Side-chain swaps in a nanobody designed against a Bacillales transposase family protein

The target was a transposase family protein from Bacillales, possibly a single domain of it: MKNFEEEYNVFQDALEIPKPWYVFHNELAKEENTLHIYIEYQSGAEFSCPNCGKTGCKVHDIQDQDRTWRHLNFWQYKTILHARMPRVKCESCGKIRTVVIDWERPGAGF

The starting binder was a nanobody, numbered sequentially along its chain: QVQLQESGGGLVQAGGSLRLSCAASGSDFDFLAMGWYRQAPGKQREFVAISPSHGAYYAGSVKGRFTISRDNAKNTVYLQMNSLEPEDTAVYYCNVKGRDGNYWGQGTQVTVSA

The two are predicted to dock like this:
Amino acid sequence: MKNFEEEYNVFQDALEIPKPWYVFHNELAKEENTLHIYIEYQSGAEFSCPNCGKTGCKVHDIQDQDRTWRHLNFWQYKTILHARMPRVKCESCGKIRTVVIDWERPGAGF
Amino acid sequence: QVQLQESGGGLVQAGGSLRLSCAASGSDFDFLAMGWYRQAPGKQREFVAISPSHGAYYAGSVKGRFTISRDNAKNTVYLQMNSLEPEDTAVYYCNVKGRDGNYWGQGTQVTVSA
């Protein structure tokens, strides 16, 4: 019996969540009229330096707190994205900076 | 290929406790989140708990009774199950989440008697 199952994640696709990020959990909190979408980056992910643009920077650490973003509603539900943001240490400029993401806002690709 | 080995299942009386373990091993793959699902006879497999690299998330029916934890150095996830009820009876499956799909263990039986 094979132990891998392919999975289409509609929120990952609809929100255009790019690698190395992925949706790992969703929670529909009906009593709070809220859809929660939880996003994390894959192990070994590399990012561009927010200061100088150097690619291939490795994660230095991760912030203690989740950041949250309000996205467009899912039907009647408020949509809240959750992620802990990594910082990278850039070997070119020596800075430690929180990565920049594009996927947290409606219409970011327009 | 990822291999998942669950252990720790068994028979316990209502109100009792069990601790499940799942060790992941295998070739190169990208994953961070590890979790547990369960399937009772005649029912669909349902979410129990998941632990990304930081944090823990639970199904409503197990909040406050179950605790997920992980040891990243050993690629092992644990599920501490307290205050067990007969309704928790199921096969418990370890799960490792990837961007394009999931890896599953073979399952371990948990039976809670009245």
């Amino acid at each position: 019996m094979k132990n891998f199952e392919e999975e289409y994640n509609v929120f990952q696709d609809a929100l255009e969540i790019p690698k190395p990020w992925y949706v790992f959990h969703n929670e529909l909190a009906k009593e709070e009229n809220t859809l929660h979408i939880y996003i994390e980056y894959q192990s070994g992910a590399e990012f561009s330096c927010p200061n100088c643009g150097k690619t291939g920077c490795k994660v230095h650490d991760i912030q203690d707190q989740d950041r949250t973003w309000r996205h467009l509603n899912f039907w009647q539900y408020k949509t809240i994205l959750h992620a802990r943001m990594p910082r990278v240490k850039c070997e070119s400029c020596g800075k430690i900076r929180t990565v920049v993401i594009d996927w947290e806002r409606p219409g970011a690709g327009f | 290929q990822v291999q998942l080995q669950e252990s720790g299942g068994g028979l316990v009386q209502a109100g009792g406790s069990l601790r499940l373990s799942c060790a992941a091993s295998g070739s190169d793959f990208d994953f961070l989140a590890m979790g547990w699902y369960r399937q009772a006879p005649g029912k669909q497999r349902e979410f129990v708990a998941i632990s990304p690299s930081h944090g823990a998330y639970y199904a409503g029916s197990v909040k406050g009774r179950f605790t997920i934890s992980r040891d990243n150095a050993k690629n092992t996830v644990y599920l501490q199950m307290n205050s067990l009820e007969p309704e928790d009876t199921a096969v418990y499956y370890c799960n490792v989440k990837g961007r394009d799909g999931n890896y599953w263990g073979q399952g371990t039986q948990v039976t809670v008697s009245a």

Every structure and effect reported here came from computational prediction, and none was measured.

Step 1 combined I50Q and P52K in CDR2 with K97H in CDR3, and predicted binding was greatly weakened relative to the starting design. All three original residues had rested against target F24, with I50 also touching target H25. The variant could not be placed reliably on the target. Surrounding an exposed aromatic ring with more polar groups may have been costly, and the starting design remained the current lead.

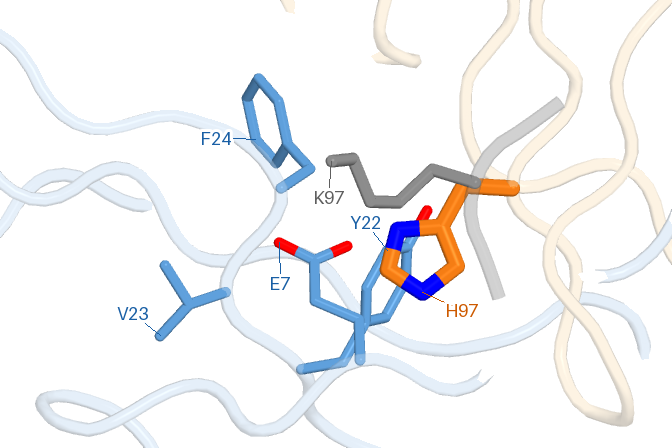
K97H near target Y22 and F24, with the variant laid onto the earlier pose, the old side chain gray, the new one orange and target residues blue. Each close-up shows one of several predicted models, with close polar atoms joined by dashes; the description keeps to bonds found in a majority of the models.

In step 2, the change to L32A, K97E and R99K was predicted to hurt binding severely. L32 in CDR1 had contacted target Y22, while R99 in CDR3 had lain against target Q12, K19 and Y22 and hydrogen-bonded to the backbone of target I17 and W21. Lysine keeps arginine's charge but lacks its broad fan of hydrogen-bond donors. With no dependable pose, that loss could not be separated from the shortening at 32 or the charge reversal at 97.

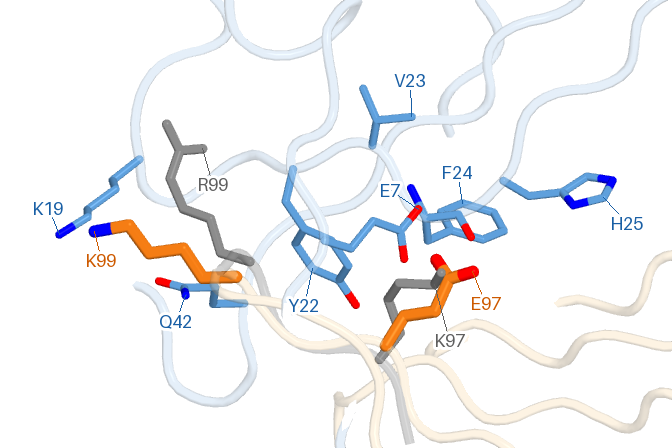
R99K and K97E with target E7, K19, Y22 and F24.

The step 3 swaps, F31Y, I50T and Y57D, were expected to weaken the complex greatly, and again the pose was uncertain. F31 in CDR1 had only grazed target S43, but Y57 in CDR2 had covered target F24, H25 and Y38. Threonine and aspartate probably offered that aromatic patch too little nonpolar surface.

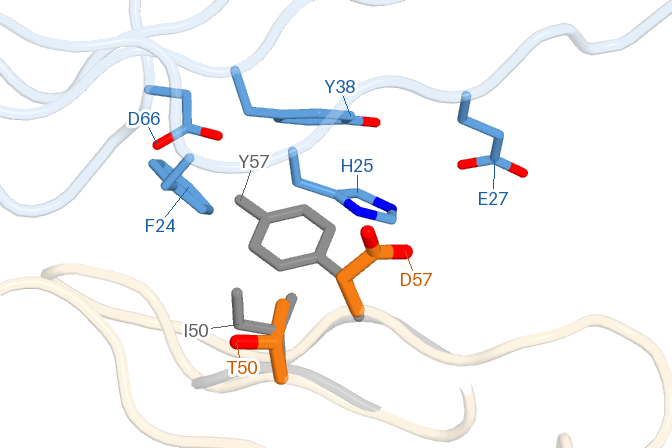
Y57D and I50T near target F24, H25 and Y38, with the variant laid onto the earlier pose.

Step 4 introduced L32F and S53R, and predicted binding improved, making this the current lead. F32 only brushed target Y22, E40 and S43. R53 in CDR2 kept the backbone hydrogen bond to target E40 but lost the one made by the serine side chain. A positive charge near that glutamate may have helped, although the contacts did not explain the gain.

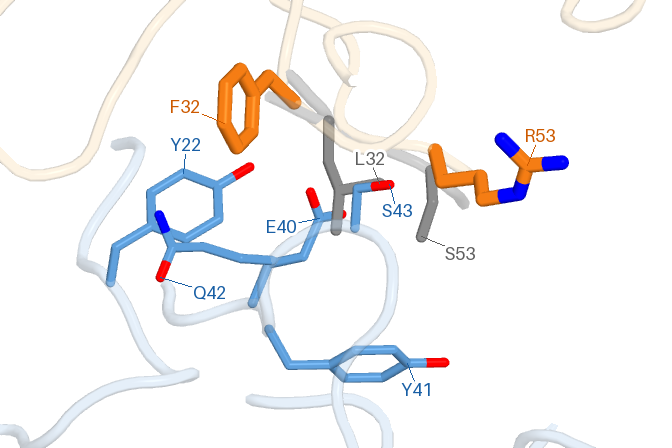
L32F and S53R with target Y22, E40 and S43.

In step 5, the F31I and R53K change was predicted to hurt binding badly relative to the current lead. I31 largely withdrew from target S43, whereas K53 added contact with target E40 and a hydrogen bond to the backbone of target Y41. Elsewhere, framework R45 lost its salt bridge to target E5, A33 left target F24, and R99 lost its backbone hydrogen bond to target Q12. These scattered losses may have outweighed the local gain.

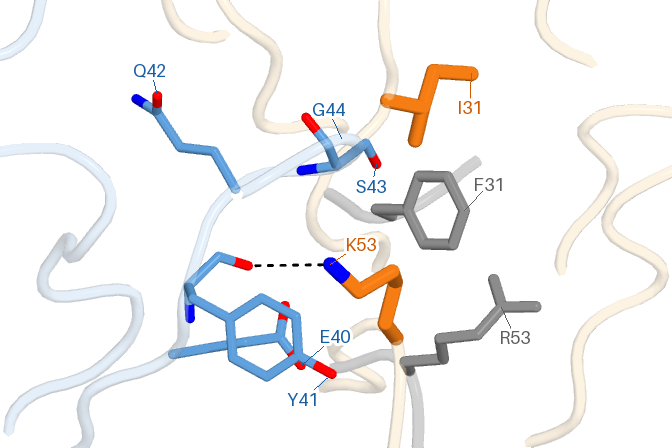
R53K and F31I with target E40, Y41 and S43.

F32L, P52A and Y103F, tried in step 6, were expected to weaken the complex. L32 settled against target Q42 and S43, A52 still met target F24, and F103 in CDR3 still met target F4. The variant gave up proline's rigidity and tyrosine's hydroxyl, but its contacts showed no clear cause for the decline.

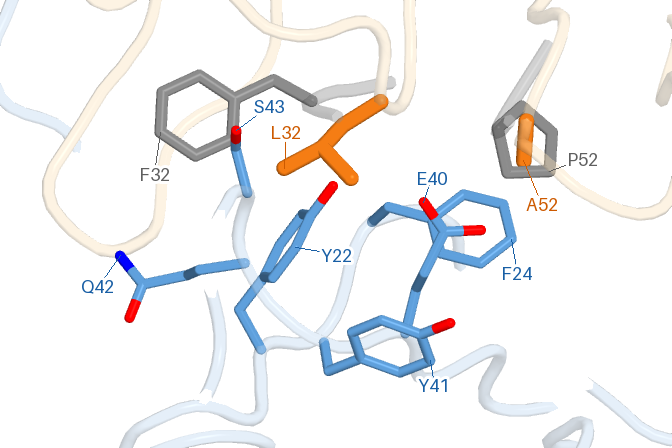
F32L and P52A with target Y22, F24, Q42 and S43.

Step 7 brought I50L, R53S and Y57W, and predicted binding weakened. The pose shifted, with W57 spreading from target F24 and Y38 toward target E40, D66 and R84. Neither L50 nor W57 touched target H25, and S53 exchanged its bond to target E40 for one to target Y41. A33 lost its hold on target Y22 and F24. The larger ring's new contacts apparently did not repay the displacement.

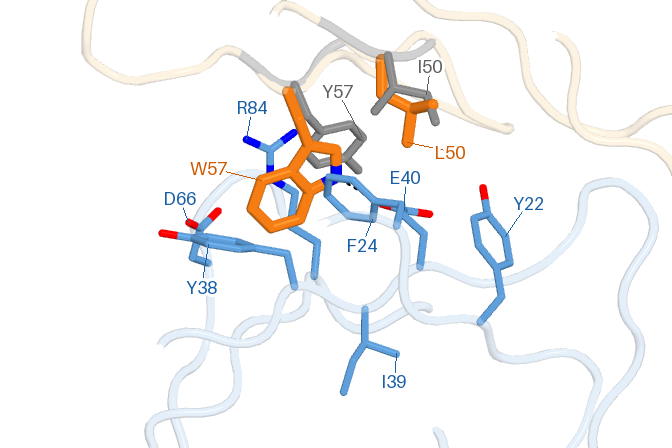
Y57W and I50L near target F24, Y38 and E40, with the old binder laid onto the new pose.

In step 8, the F32I and Y57R change was predicted to hurt binding. I32 sat against target Y22 and E40. R57 formed a salt bridge with target E27 and a hydrogen bond with target Y38, but no longer covered target F24. A33 also lost its bond to target Y22, and R99 left target Q12. The new charge pair seemed a poor exchange for these contacts.

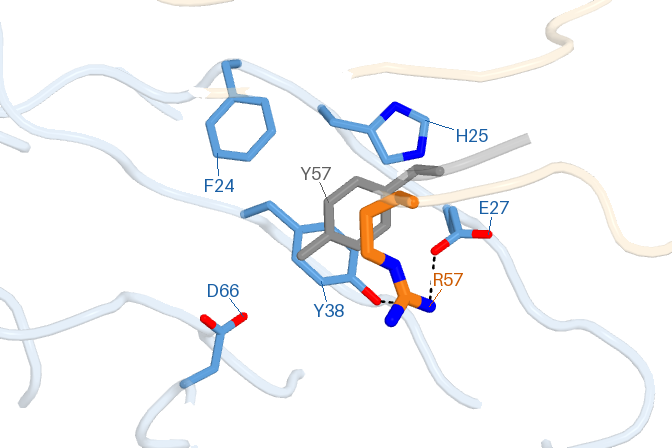
Y57R with target F24, H25, E27 and Y38.

Step 9's F32L, R53L and Y57W were expected to weaken the complex. L32 contacted target Y22 and Q42, while R99 lost target Y22. L53 kept the backbone bond to target E40 but offered it no complementary charge. W57 again missed target H25, suggesting that tryptophan fitted the aromatic patch less well than a single ring.

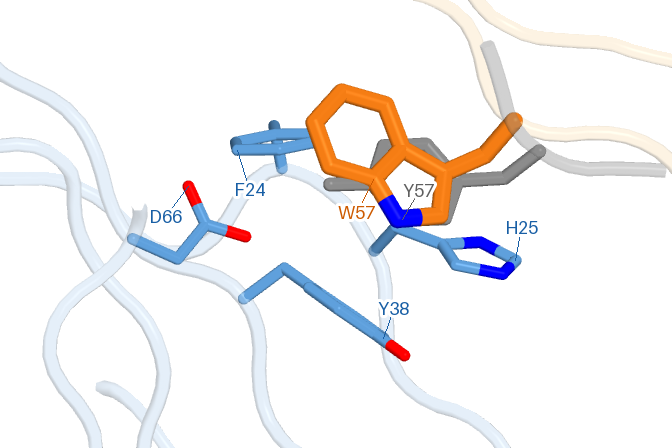
Y57W with target F24, H25 and Y38.

Step 10 combined F31D, Y57H and N102R; predicted binding improved, and the variant became the current lead. D31 added a hydrogen bond to target S43, and H57 preserved tyrosine's contacts with target F24, H25 and Y38. In CDR3, R102 kept the backbone pairing with target E5 and turned a hydrogen bond to target E7 into a salt bridge. Arginine plausibly suited this acidic stretch, though no single swap could be credited.

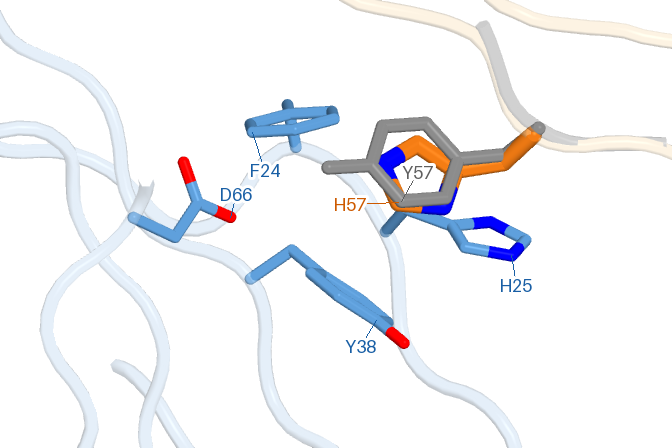
Y57H with target F24, H25 and Y38.

In step 11, the R53N and D100E change was predicted to hurt binding. In the current lead, R53 had made a salt bridge with target E40 and a hydrogen bond to the backbone of target Y41. The shorter, neutral N53 scarcely reached target E40. E100 in CDR3 retained the backbone pairing with target E7, so position 53 was the likelier source of the loss.

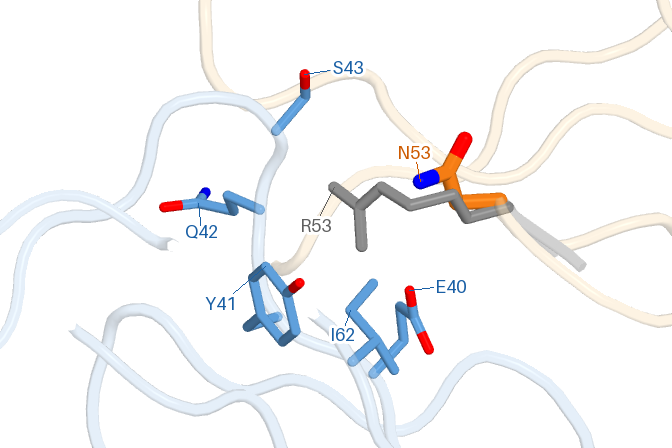
R53N with target E40 and Y41.

F29S and G98N, in step 12, were expected to strengthen the complex and were carried forward in the current lead. Neither residue at CDR1 position 29 had lasting contact with the target. In CDR3, G98 had grazed target Y22, whereas N98 rested on target F4. D31 gained hydrogen bonds to target Q42 and the backbone of target S43, and F32 closed onto target Y22. The pair may have acted partly by reshaping the loops.

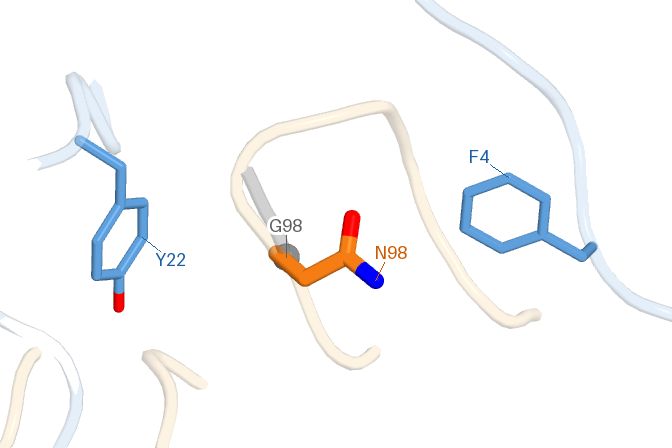
G98N with target F4 and Y22.

Step 13 tested D31F and H57R, and predicted binding was greatly weakened. F31 lost aspartate's hydrogen bonds to target Q42 and S43, consistent with that loop preferring a small polar partner. R57 once more reached target E27 while abandoning target F24. A33 also lost its backbone bonds to target Y22 and E40, and R45 its salt bridge to target E5.

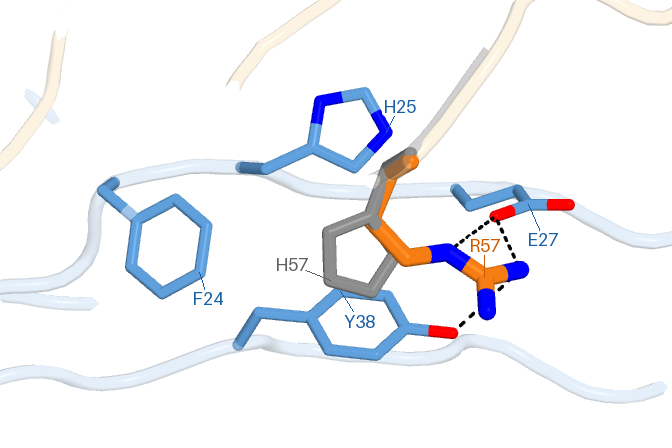
H57R with target F24, H25, E27 and Y38.

In step 14, the R99Q and Y103M change was predicted to hurt binding. Q99 stayed against target K19 and Y22 and reached target Q42, but lost target Q12 and the backbone bonds to target I17 and W21. M103 kept tyrosine's contacts with target N3 and F4, while D31 lost target Q42. Glutamine probably lacked the reach and donors needed to stand in for arginine.

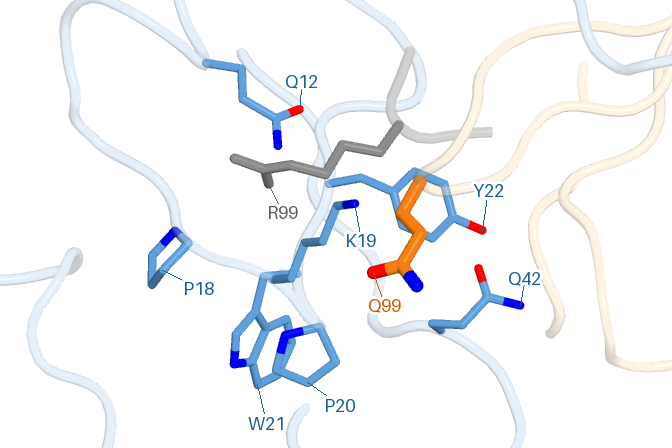
R99Q with target Q12, K19, W21, Y22 and Q42.

The step 15 pair, R53N and Y103N, was expected to weaken the complex greatly. N53 kept the backbone bond to target E40 but left target S43. N103 still touched target F4 and hydrogen-bonded to the backbone of target N3 and E5, while F32 moved from target Y22 to target F4. The new polar bonds apparently could not offset losing both a positive charge and an aromatic ring.

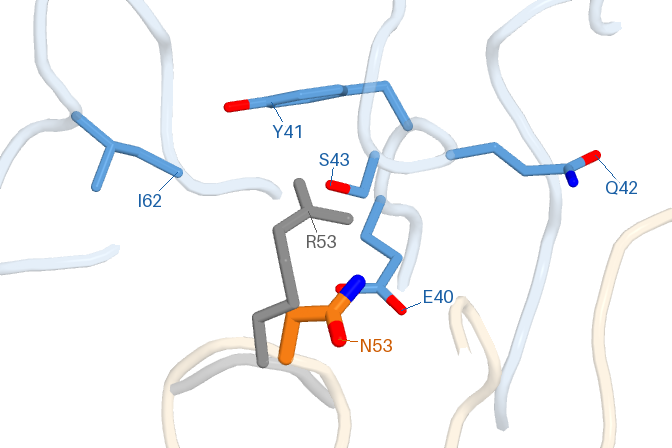
R53N with target E40 and S43.

Step 16 introduced D28F, R102G and Y103S, and predicted binding fell sharply. D28 in CDR1 had been marginal, and F28 found no stable partner. G102 lost both the salt bridge to target E7 and the backbone pairing with target E5, and S103 let go of target N3 and F4. Small, flexible residues probably could not hold CDR3 along the target's N-terminal strand.

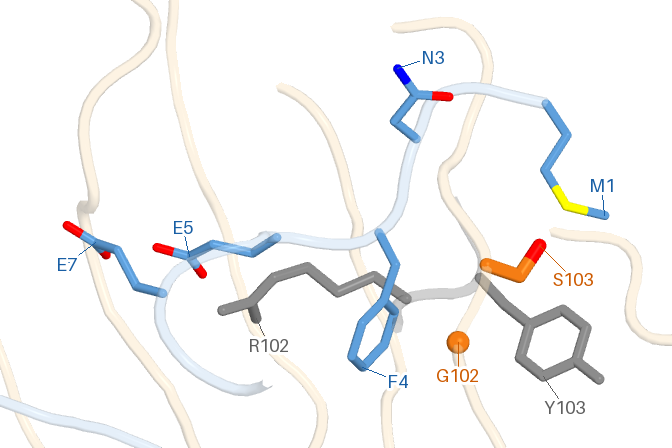
R102G and Y103S with target N3, F4, E5 and E7.

In step 17, the A33G, R53F and H54R change was predicted to hurt binding severely. G33 in CDR1 kept its bond to target Y22 but lost target F24 and E40. F53 lay against target E40 and S43 without the backbone bond. In CDR2, H54 had rested on target R84; R54 made a backbone hydrogen bond to it but brought like charges together. Any of these changes could have contributed.

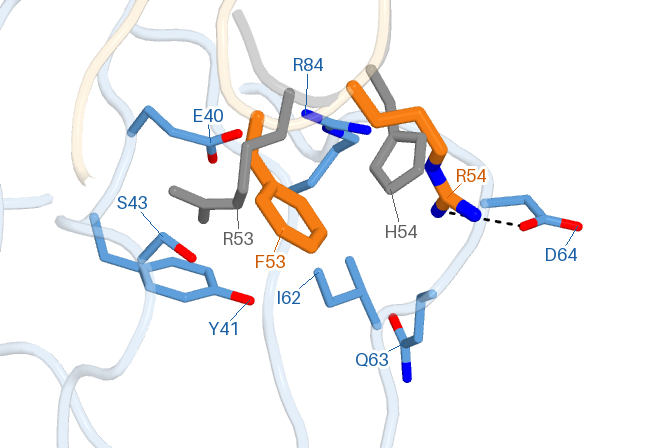
R53F and H54R with target E40, S43 and R84.

D100V and Y103T, in step 18, were expected to weaken the complex. V100 kept the backbone pairing with target E7 and added contact with target E6. T103 touched target F4 and bonded to the backbone of target N3. The clearest loss lay in CDR1, where D31 gave up target Q42 and its backbone pairing with target S43, suggesting an indirect effect.

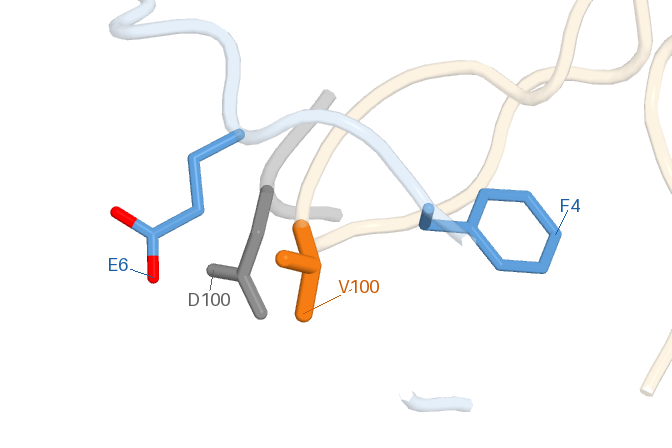
D100V with target F4 and E6.

Step 19 paired I50V with G55S, and predicted binding weakened. V50 still met target F24 and H25, while S55 in CDR2 lost glycine's faint contact with target R84. A33 and R53 both lost their backbone bonds to target E40. A smaller side chain at 50 or reduced backbone freedom at 55 may have altered how the loops sat.

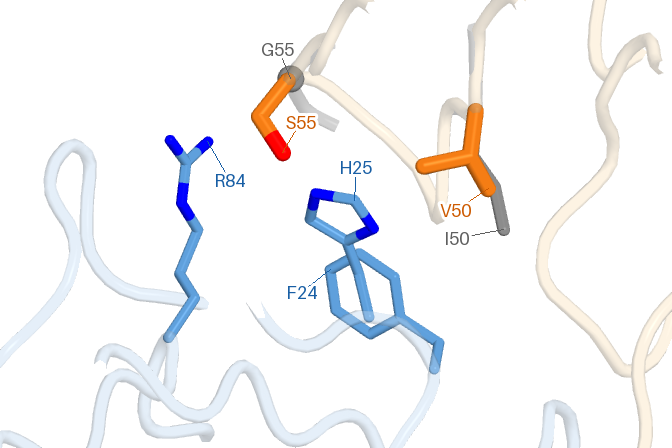
I50V and G55S with target F24, H25 and R84.

The best design overall came from step 12 and carried F29S, F31D, L32F, S53R, Y57H, G98N and N102R. It was predicted to bind far better than the starting design, with a confidently modelled interface: QVQLQESGGGLVQAGGSLRLSCAASGSDSDDFAMGWYRQAPGKQREFVAISPRHGAHYAGSVKGRFTISRDNAKNTVYLQMNSLEPEDTAVYYCNVKNRDGRYWGQGTQVTVSA

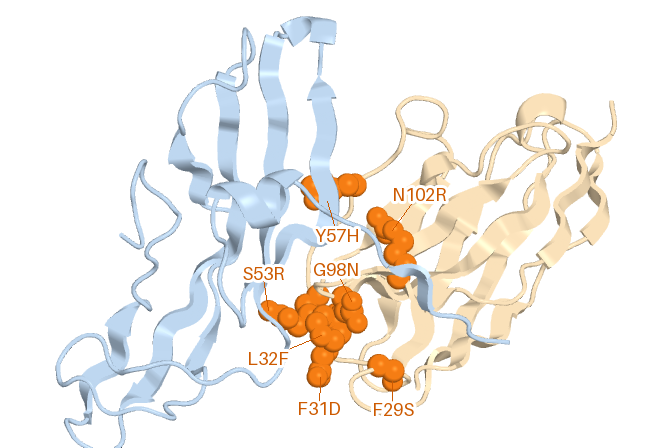
The final complex, with the target pale blue, the binder pale orange and side chains that differ from the start shown as orange spheres.

Because swaps always came in groups, the preferences at single positions remained inferences. The predictions favored close cover of target F24, H25 and Y38, supplied by binder A33, F47, I50, P52, K97 and a single ring, histidine or tyrosine, at 57. They also favored CDR3 and binder W104 running along target N3 to E7, with backbone pairing at 100 and 102, arginine at 102 facing target E7, and binder N98 and Y103 against target F4. Binder R99 anchored the region around target Y22 by bonding to the backbone of target I17 and W21. At target E40 to S43, the favored partners were a small hydrogen-bonding aspartate at 31, phenylalanine at 32 and arginine at 53.

The predictions disfavored variants that replaced binder I50, R99 or Y103, even conservatively, or that put aspartate, arginine or tryptophan at 57. Removing arginine from 53 or 102 and placing a positive charge beside target R84 also accompanied losses. New local contacts were generally not favored when they came at the cost of backbone hydrogen bonds elsewhere in the interface.